Side-chain changes in an antibody Fv modelled against EHMT1

The target is histone-lysine N-methyltransferase EHMT1 from Portunus trituberculatus, or possibly one domain of it.

Target sequence: MESSHPGNADELTGAMMKEKVTEELIIAVREGDEACMMLALTKDARPEVTVSNNAGKSECLVCIAATEGHDHLLPHLLQAGLSIEGGGTTDRTPLMLAAEKGHTLTVKALLTLGANSLKTDSGGKTVVVVTLVSRGYYR

Starting Fv, with heavy (H:) and light (L:) chains each numbered sequentially: VH: QVQLQQPGAELVKPGASVKLSCKASGYISEASFDHWVKQRPGHGLEWIGEINAYRGITNYNEKIQKKATLTADKSSSTAFMQLSSLTSEDSAVYYCARTDIGNGIDVWGAGTTVTVSS VL: DILLTQSPAILSVSPGERVSFSCRASQSVNKNLHWYQQRTNGSPRLLIKYATTLDSGIPSRFSGSGSGTDFTLSINSVESEDIANYYCQQSDKGPLTFGSGTKLEIK

The predicted pose of the binder on its target:
Amino acid sequence: MESSHPGNADELTGAMMKEKVTEELIIAVREGDEACMMLALTKDARPEVTVSNNAGKSECLVCIAATEGHDHLLPHLLQAGLSIEGGGTTDRTPLMLAAEKGHTLTVKALLTLGANSLKTDSGGKTVVVVTLVSRGYYR
Amino acid sequence: QVQLQQPGAELVKPGASVKLSCKASGYISEASFDHWVKQRPGHGLEWIGEINAYRGITNYNEKIQKKATLTADKSSSTAFMQLSSLTSEDSAVYYCARTDIGNGIDVWGAGTTVTVSS
Amino acid sequence: DILLTQSPAILSVSPGERVSFSCRASQSVNKNLHWYQQRTNGSPRLLIKYATTLDSGIPSRFSGSGSGTDFTLSINSVESEDIANYYCQQSDKGPLTFGSGTKLEIK
């Protein structure tokens, strides 16, 4: 059999490569590795990917960056089309996640980039305490 | 390119106040923070605080104990730091500097030398 | 406050040698650690941001590594223009703090 039908092999190889670089993107975001994140995006990784959390909900990359305290990634993720308010099936915003983890300077970055401090989770809890902390620094 | 302009020197008496200016030229972003950094002769760098004029966000080094008050005037692209109740410990070079979210502090003024002397 | 300890206080090397600057944080700052150069009578100049990323216009002989609590700035072939004080600074938690500095001297 001649390998002169590269169309299907090229499409499958491209799809496999895209999924591989999307996994690299997820890892780079968890680790706070800006260079690896930008490289994965250049290689056509899917920035809209979501990842399951321990509660069985899905979270976007902005949520992961906020949970891990990687404020330097936020402008790039927004430029890639992601929402500052997060995504996936989770009811927690990136601002709530950063505040819960005590990432004070990530909270500052989210507020500066326009995150809504008045949003509530499904239990009706707001980030009012986080807003006071970010304005007062270590309240 | 953004540049930050500071006056070169201020001579002040103990117990007085001084208001230091930092005028920006070039693009101003809603994500920009203006920082103030103190350096006494022969010493390292001490962060005083930061201000984002667009969001009304200020953060201070709590060890300063309200020695400094940061303000900004968006229309003139000028940040200010007022130092009050000056003592000899306040004699230093004071830098203004700028960063955007996702960056280090990449733009620095030349510094203002404050000398507190009777 | 996060204490950044730089050691040694003074590094003396010959031109062309490799030199490394150490910065240790009192608690993890993830990769939120930046390096600055300050020449005599000059303002600080950003060299490395977020532990490993060269700032625009910085020569490729500079590099940064580390995460968490242990960080290194390296110059792979020291030049006379590199005589300066070098400071690390963390941005992970407020207040922002600077290390004590390391002075580079050329023999």

All structures and effects on binding here are a model's predictions, presumably reasonable, and none has been measured.

Trial 1 changes H:Ile101 to Pro. Relative to the reference, meaning the best design so far and here the starting Fv, this is predicted to weaken the association greatly. H:Ile101, in CDR-H3, rests against the target's Pro75, Ala109, Thr112 and Leu113, a largely nonpolar helical patch. The proline variant cannot be placed on the target reliably, so there are no new contacts to read. Proline has less reach and restricts the backbone, and either could spoil the fit. Isoleucine stays.

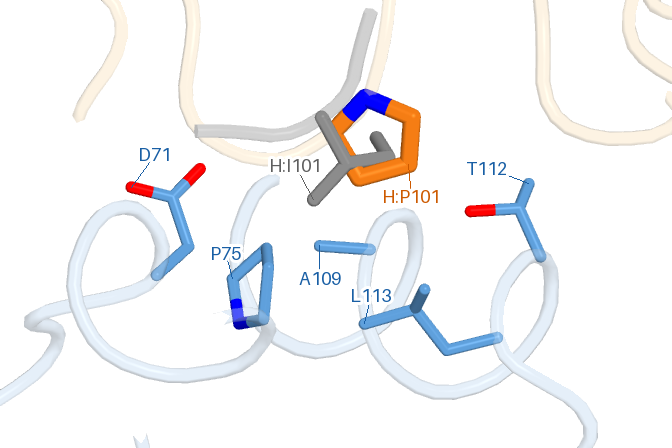
H:Ile101 to Pro, with the old side chain in gray, the new one in orange, and the target's Asp71, Pro75, Ala109, Thr112 and Leu113 in blue. The close-ups each come from a single predicted structure, whose polar contacts are dashed; the text follows the consensus of the predictions, so the two can differ.

Trial 2 changes L:Tyr50 to Pro, and the predicted call is worse. The tyrosine, in CDR-L2, lies against the target's His72. Again the model finds no dependable arrangement for the variant. Losing the aromatic side chain is a plausible cause, though proline may also distort the loop. Tyrosine stays.

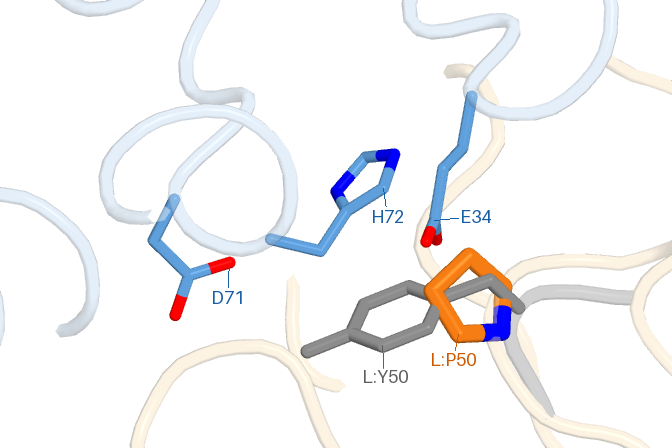
L:Tyr50 to Pro, beside the target's Glu34, Asp71 and His72.

In trial 3, when H:Phe33 is changed to Trp, binding should strengthen. The phenylalanine, in CDR-H1, packs against the target's Lys108 and Thr112, one helical turn apart. Tryptophan keeps that packing and adds a hydrogen bond to Thr112. Its indole offers both a broad face and an NH donor, which probably suits a surface that is partly nonpolar and partly polar. This design becomes the reference.

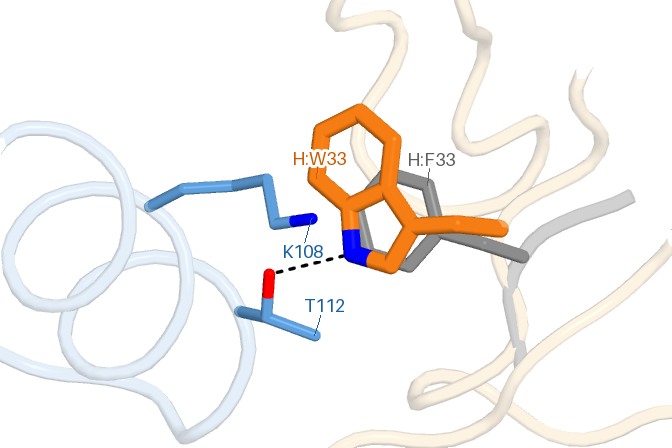
H:Phe33 to Trp, with the target's Lys108 and Thr112.

Trial 4 changes L:Ser91 to Arg, which is predicted to weaken the association relative to the reference. The serine, in CDR-L3, only grazes the target's Leu105. Arginine packs against Leu105 and forms a salt bridge with the target's Asp71, so the contacts alone do not explain the loss. Fitting a long, charged side chain here may cost more than the new interactions repay. Serine stays.

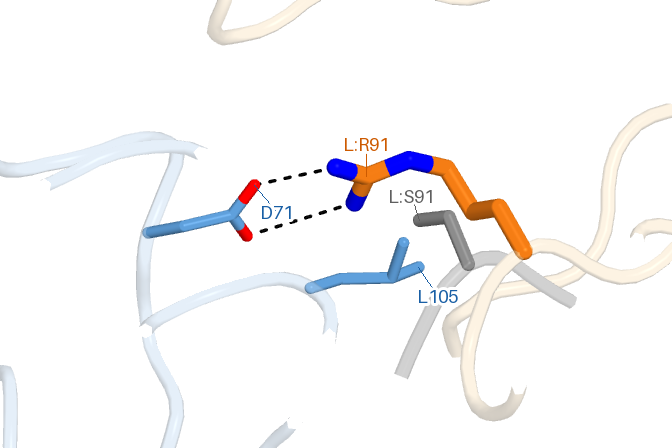
L:Ser91 to Arg, with the target's Asp71 and Leu105.

Trial 5 combines H:Glu50 to Ala with H:Arg55 to Glu, and the predicted call is far worse. Both sit in CDR-H2. H:Glu50 packs against the target's Lys108 and forms a salt bridge with it, while H:Arg55 lies against the target's Thr112 and hydrogen-bonds to its backbone. The variant yields no trustworthy complex. Alanine cannot pair with a lysine's charge, and glutamate cannot donate a hydrogen bond to a backbone carbonyl, so either could be responsible. Neither is kept.

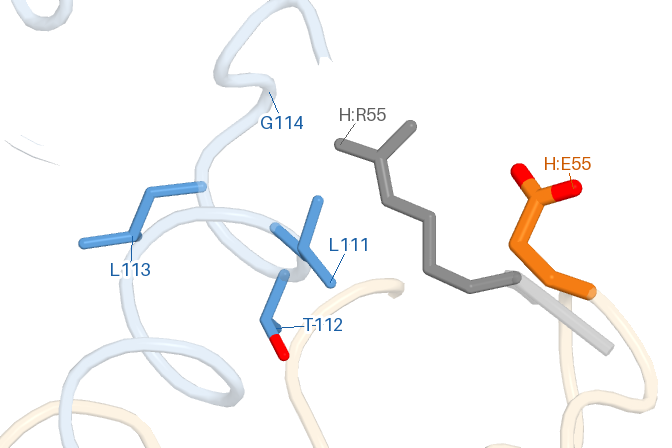
H:Arg55 to Glu, with the variant laid onto the earlier design's pose, near the target's Leu111, Thr112, Leu113 and Gly114.

In trial 6, when L:Leu96 is changed to Tyr, binding should stay about the same. The leucine, in CDR-L3, makes only glancing contact with the target's Leu105. Tyrosine packs against Leu105 and hydrogen-bonds to the target's Lys108, and nearby L:Asp92 gains a backbone-to-backbone hydrogen bond with Leu105. These additions bring no clear benefit, perhaps because accommodating the larger ring offsets them. The reference is unchanged.

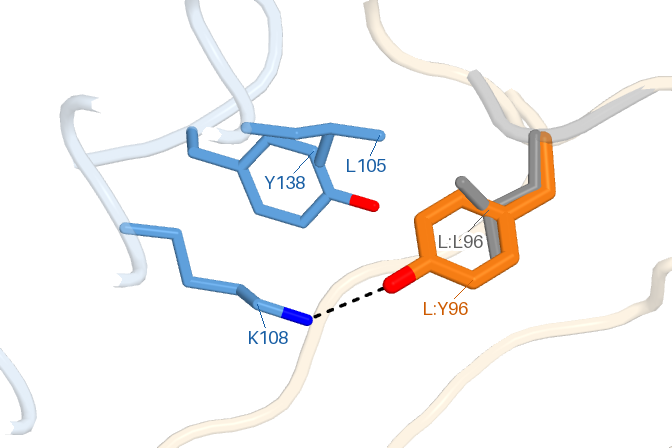
L:Leu96 to Tyr, with the target's Leu105, Lys108 and Tyr138.

Trial 7 combines L:Thr52 to Ser with L:Leu96 to Ile. Relative to the reference, the pair is predicted to strengthen the association greatly. L:52, in CDR-L2, has no consistent target contact with either residue. Isoleucine at L:96 settles against the target's Leu105, and L:Asp92 gains a hydrogen bond to the target's His103 along with the backbone bond to Leu105.

A compact, branched side chain may seat CDR-L3 better. However, tyrosine also gave the Leu105 contacts without a gain, and an indirect effect of the serine is possible, so the credit belongs to the pair. Both changes enter the reference.

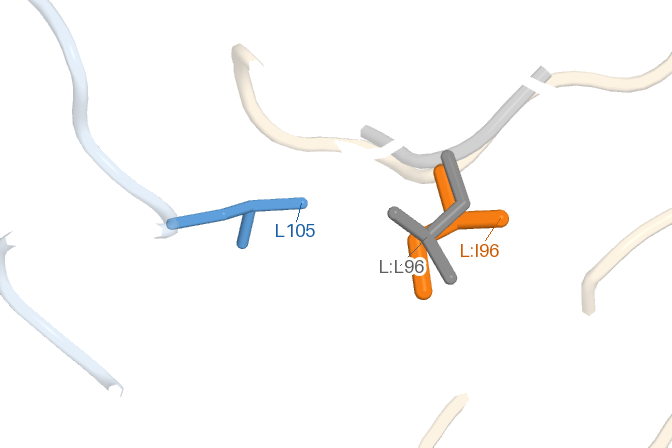
L:Leu96 to Ile, with the target's Leu105.

Trial 8 changes L:Ser91 to Glu, and the predicted call is far worse. Glutamate turns the serine's faint contact with the target's Leu105 into packing, but gains no salt bridge. Side chains of both charges have now lost here despite closer contact, which suggests limited room or a penalty for burying charge. Serine stays.

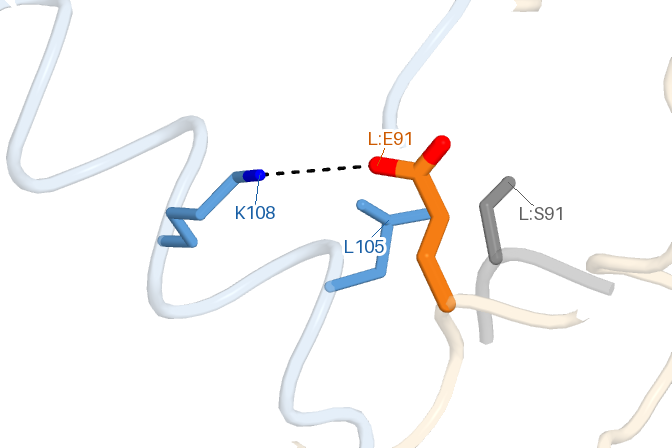
L:Ser91 to Glu, with the target's Leu105 and Lys108.

In trial 9, when H:Arg55 is changed to Thr and L:Ser91 to Met, binding should weaken greatly. The variant has no reliable placement on the target. Threonine may be too short to reproduce the arginine's hydrogen bond to the backbone of the target's Thr112. Methionine, though uncharged, is another long side chain next to the target's Leu105. That fits the idea of crowding at L:91, but the two effects cannot be separated. Neither change is kept.

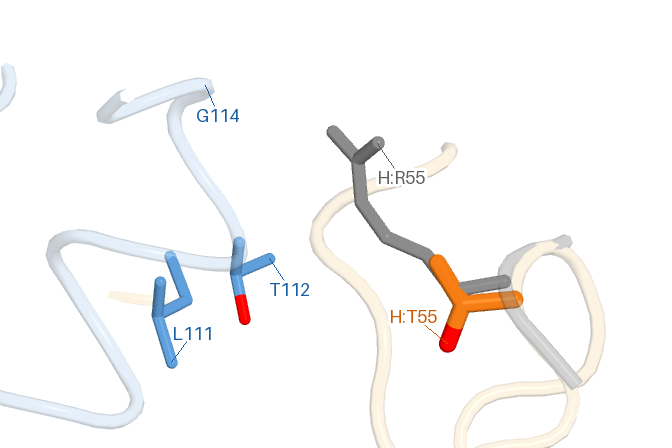
H:Arg55 to Thr, near the target's Leu111, Thr112 and Gly114.

Trial 10 changes L:Asn32 to Lys, which is predicted to weaken the association relative to the reference. The asparagine, in CDR-L1, hydrogen-bonds to the backbone of Gly69 in a target loop. Lysine keeps this bond and adds a salt bridge to the target's Asp71 and a hydrogen bond to its Thr106.

The neighbors lose out, however. L:Tyr50 gives up the hydrogen bond and packing it has with Asp71 in the reference, and L:Asn30 loses its bond to the backbone of the target's Glu68. The lysine seems to displace a better arrangement, which shows why a change must be judged together with its surroundings. Asparagine stays.

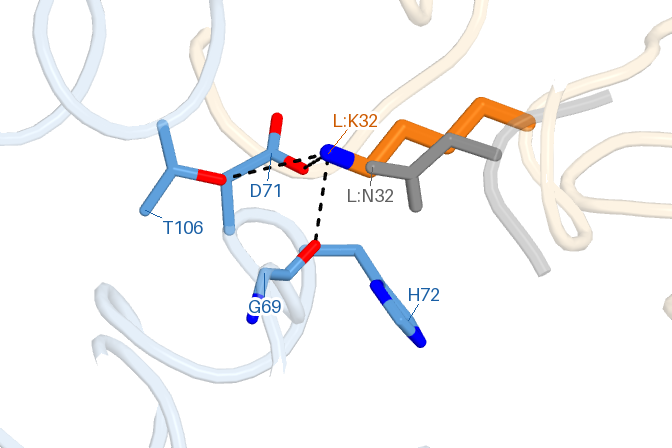
L:Asn32 to Lys, with the target's Gly69, Asp71, His72 and Thr106.

Trial 11 changes L:Gly94 to Tyr, and the predicted call is better. The glycine, in CDR-L3, hydrogen-bonds through its backbone to the target's Thr104. Tyrosine preserves that bond and packs against both Thr104 and Leu105. The ring probably helps by covering surface that glycine leaves open, without sacrificing the existing interaction. This design becomes the reference.

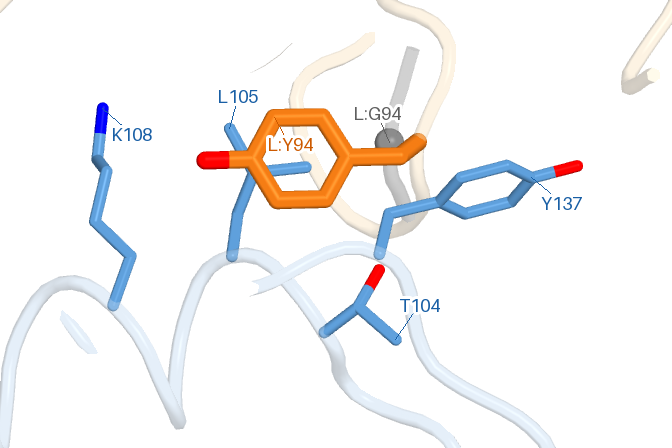
L:Gly94 to Tyr, with the target's Thr104, Leu105, Lys108 and Tyr137.

In trial 12, when H:Glu50 is changed to Asp and H:Asn59 to Lys, binding should persist about unchanged. The shorter aspartate keeps the salt bridge with the target's Lys108 but loses the packing. H:Asn59, in CDR-H2, only brushes the target's Lys108, Tyr137 and Tyr138, and lysine makes no lasting contact. H:Ile101 regains packing with the target's Pro75, which the reference lacks. The result suggests that charge matters more than length at H:50, although the two changes could offset each other. Neither is carried forward.

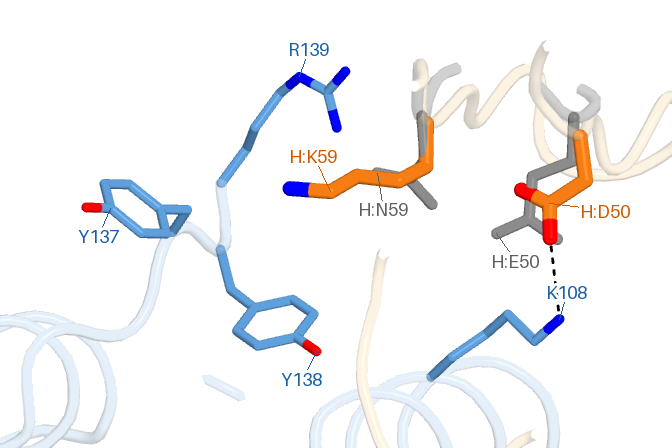
H:Glu50 to Asp and H:Asn59 to Lys, with the target's Lys108, Tyr137, Tyr138 and Arg139.

Trial 13 changes L:Asp92 to His, which is predicted to weaken the association greatly relative to the reference. The aspartate hydrogen-bonds to the target's His103, and its backbone pairs with that of Thr104 and Leu105, where a target loop enters a helix. Histidine retains only a slight touch on Leu105.

Elsewhere, L:Asn32 and L:Tyr50 lose their hydrogen bonds to the target's Gly69 and Asp71, and H:Arg55 stops packing on Thr112, although H:Ile101 picks up Pro75. Such widespread losses suggest that the small, acidic side chain helps position the whole Fv. Aspartate stays.

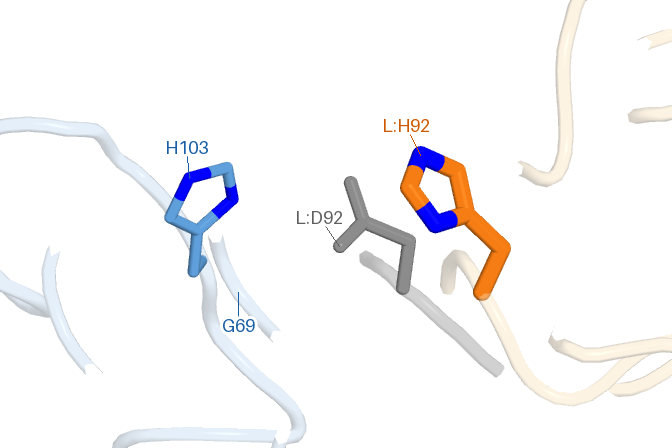
L:Asp92 to His, with the target's Gly69 and His103.

Trial 14 changes L:Tyr50 to Phe, and the predicted call is far worse. Only a hydroxyl is removed. The ring still lies against the target's His72, but the hydrogen bond and packing with Asp71 disappear. L:Asp92 also loses its bonds to the target's His103 and Thr104, and H:Arg55 its packing on Thr112, while H:Ile101 again reaches Pro75. The hydroxyl appears to hold an alignment on which other contacts depend. Tyrosine stays.

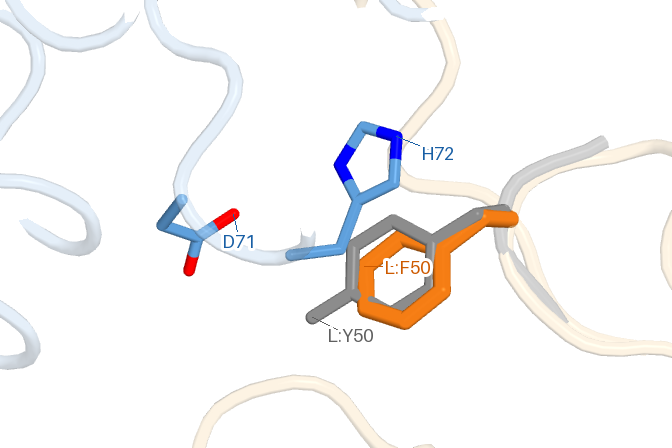
L:Tyr50 to Phe, with the target's Asp71 and His72.

In trial 15, when H:Asn52 is changed to Ser and L:Tyr50 to Ile, binding should weaken greatly. H:Asn52, in CDR-H2, only skims the target's Thr112, and serine has no regular contact. Isoleucine, like phenylalanine, keeps the target's His72 and loses Asp71. L:Asp92 loses its bonds to the target's His103, Thr104 and Leu105, while H:Ile101 gains Pro75. The resemblance to trial 14 points toward the missing tyrosine, though the serine may contribute. Neither change is kept.

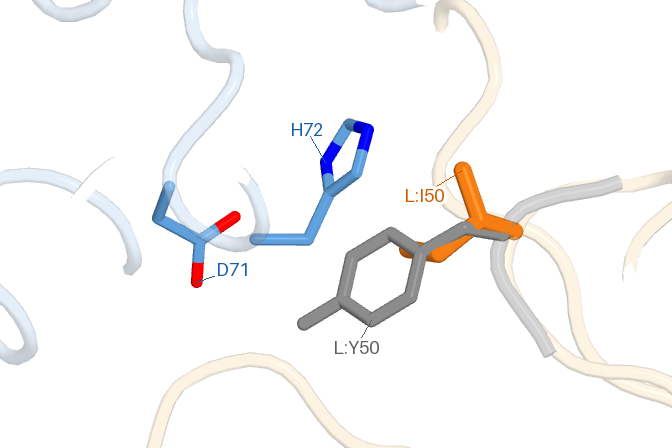
L:Tyr50 to Ile, with the target's Asp71 and His72.

The best design overall comes from trial 11 and carries H:Phe33 to Trp, L:Thr52 to Ser, L:Gly94 to Tyr and L:Leu96 to Ile. It is predicted to bind far better than the starting Fv, and its interface is modelled with confidence.

Final sequence: VH: QVQLQQPGAELVKPGASVKLSCKASGYISEASWDHWVKQRPGHGLEWIGEINAYRGITNYNEKIQKKATLTADKSSSTAFMQLSSLTSEDSAVYYCARTDIGNGIDVWGAGTTVTVSS VL: DILLTQSPAILSVSPGERVSFSCRASQSVNKNLHWYQQRTNGSPRLLIKYASTLDSGIPSRFSGSGSGTDFTLSINSVESEDIANYYCQQSDKYPITFGSGTKLEIK

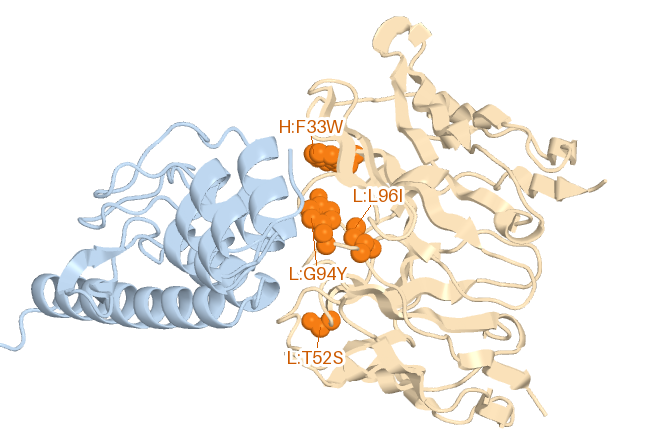
The whole final complex, with the target in pale blue, the binder in pale orange, and side chains that differ from the start as orange spheres.

On the heavy chain, the predictions favor side chains that fit the target's helix around Lys108 and Thr112. These are tryptophan at H:33 for packing and a hydrogen bond, an acid at H:50 opposite Lys108, and nonpolar isoleucine at H:101 against Ala109, Thr112 and Leu113. Arginine at H:55 also seems worth keeping for its bond to the Thr112 backbone, although it was never changed alone.

On the light chain, they favor tyrosine at L:50, with its hydroxyl available to the target's Asp71, asparagine at L:32 beside Gly69, and aspartate at L:92 beside His103. Around the target's Thr104 and Leu105, they favor tyrosine at L:94, a small serine at L:91, and isoleucine at L:96, whose support comes jointly with serine at L:52.

The predictions argue against proline at H:101 or L:50, long side chains at L:91, histidine at L:92, and lysine at L:32. Neither new salt bridge to the target's Asp71 pays off, and the modelled target responds best to added packing that leaves the existing hydrogen bonds intact.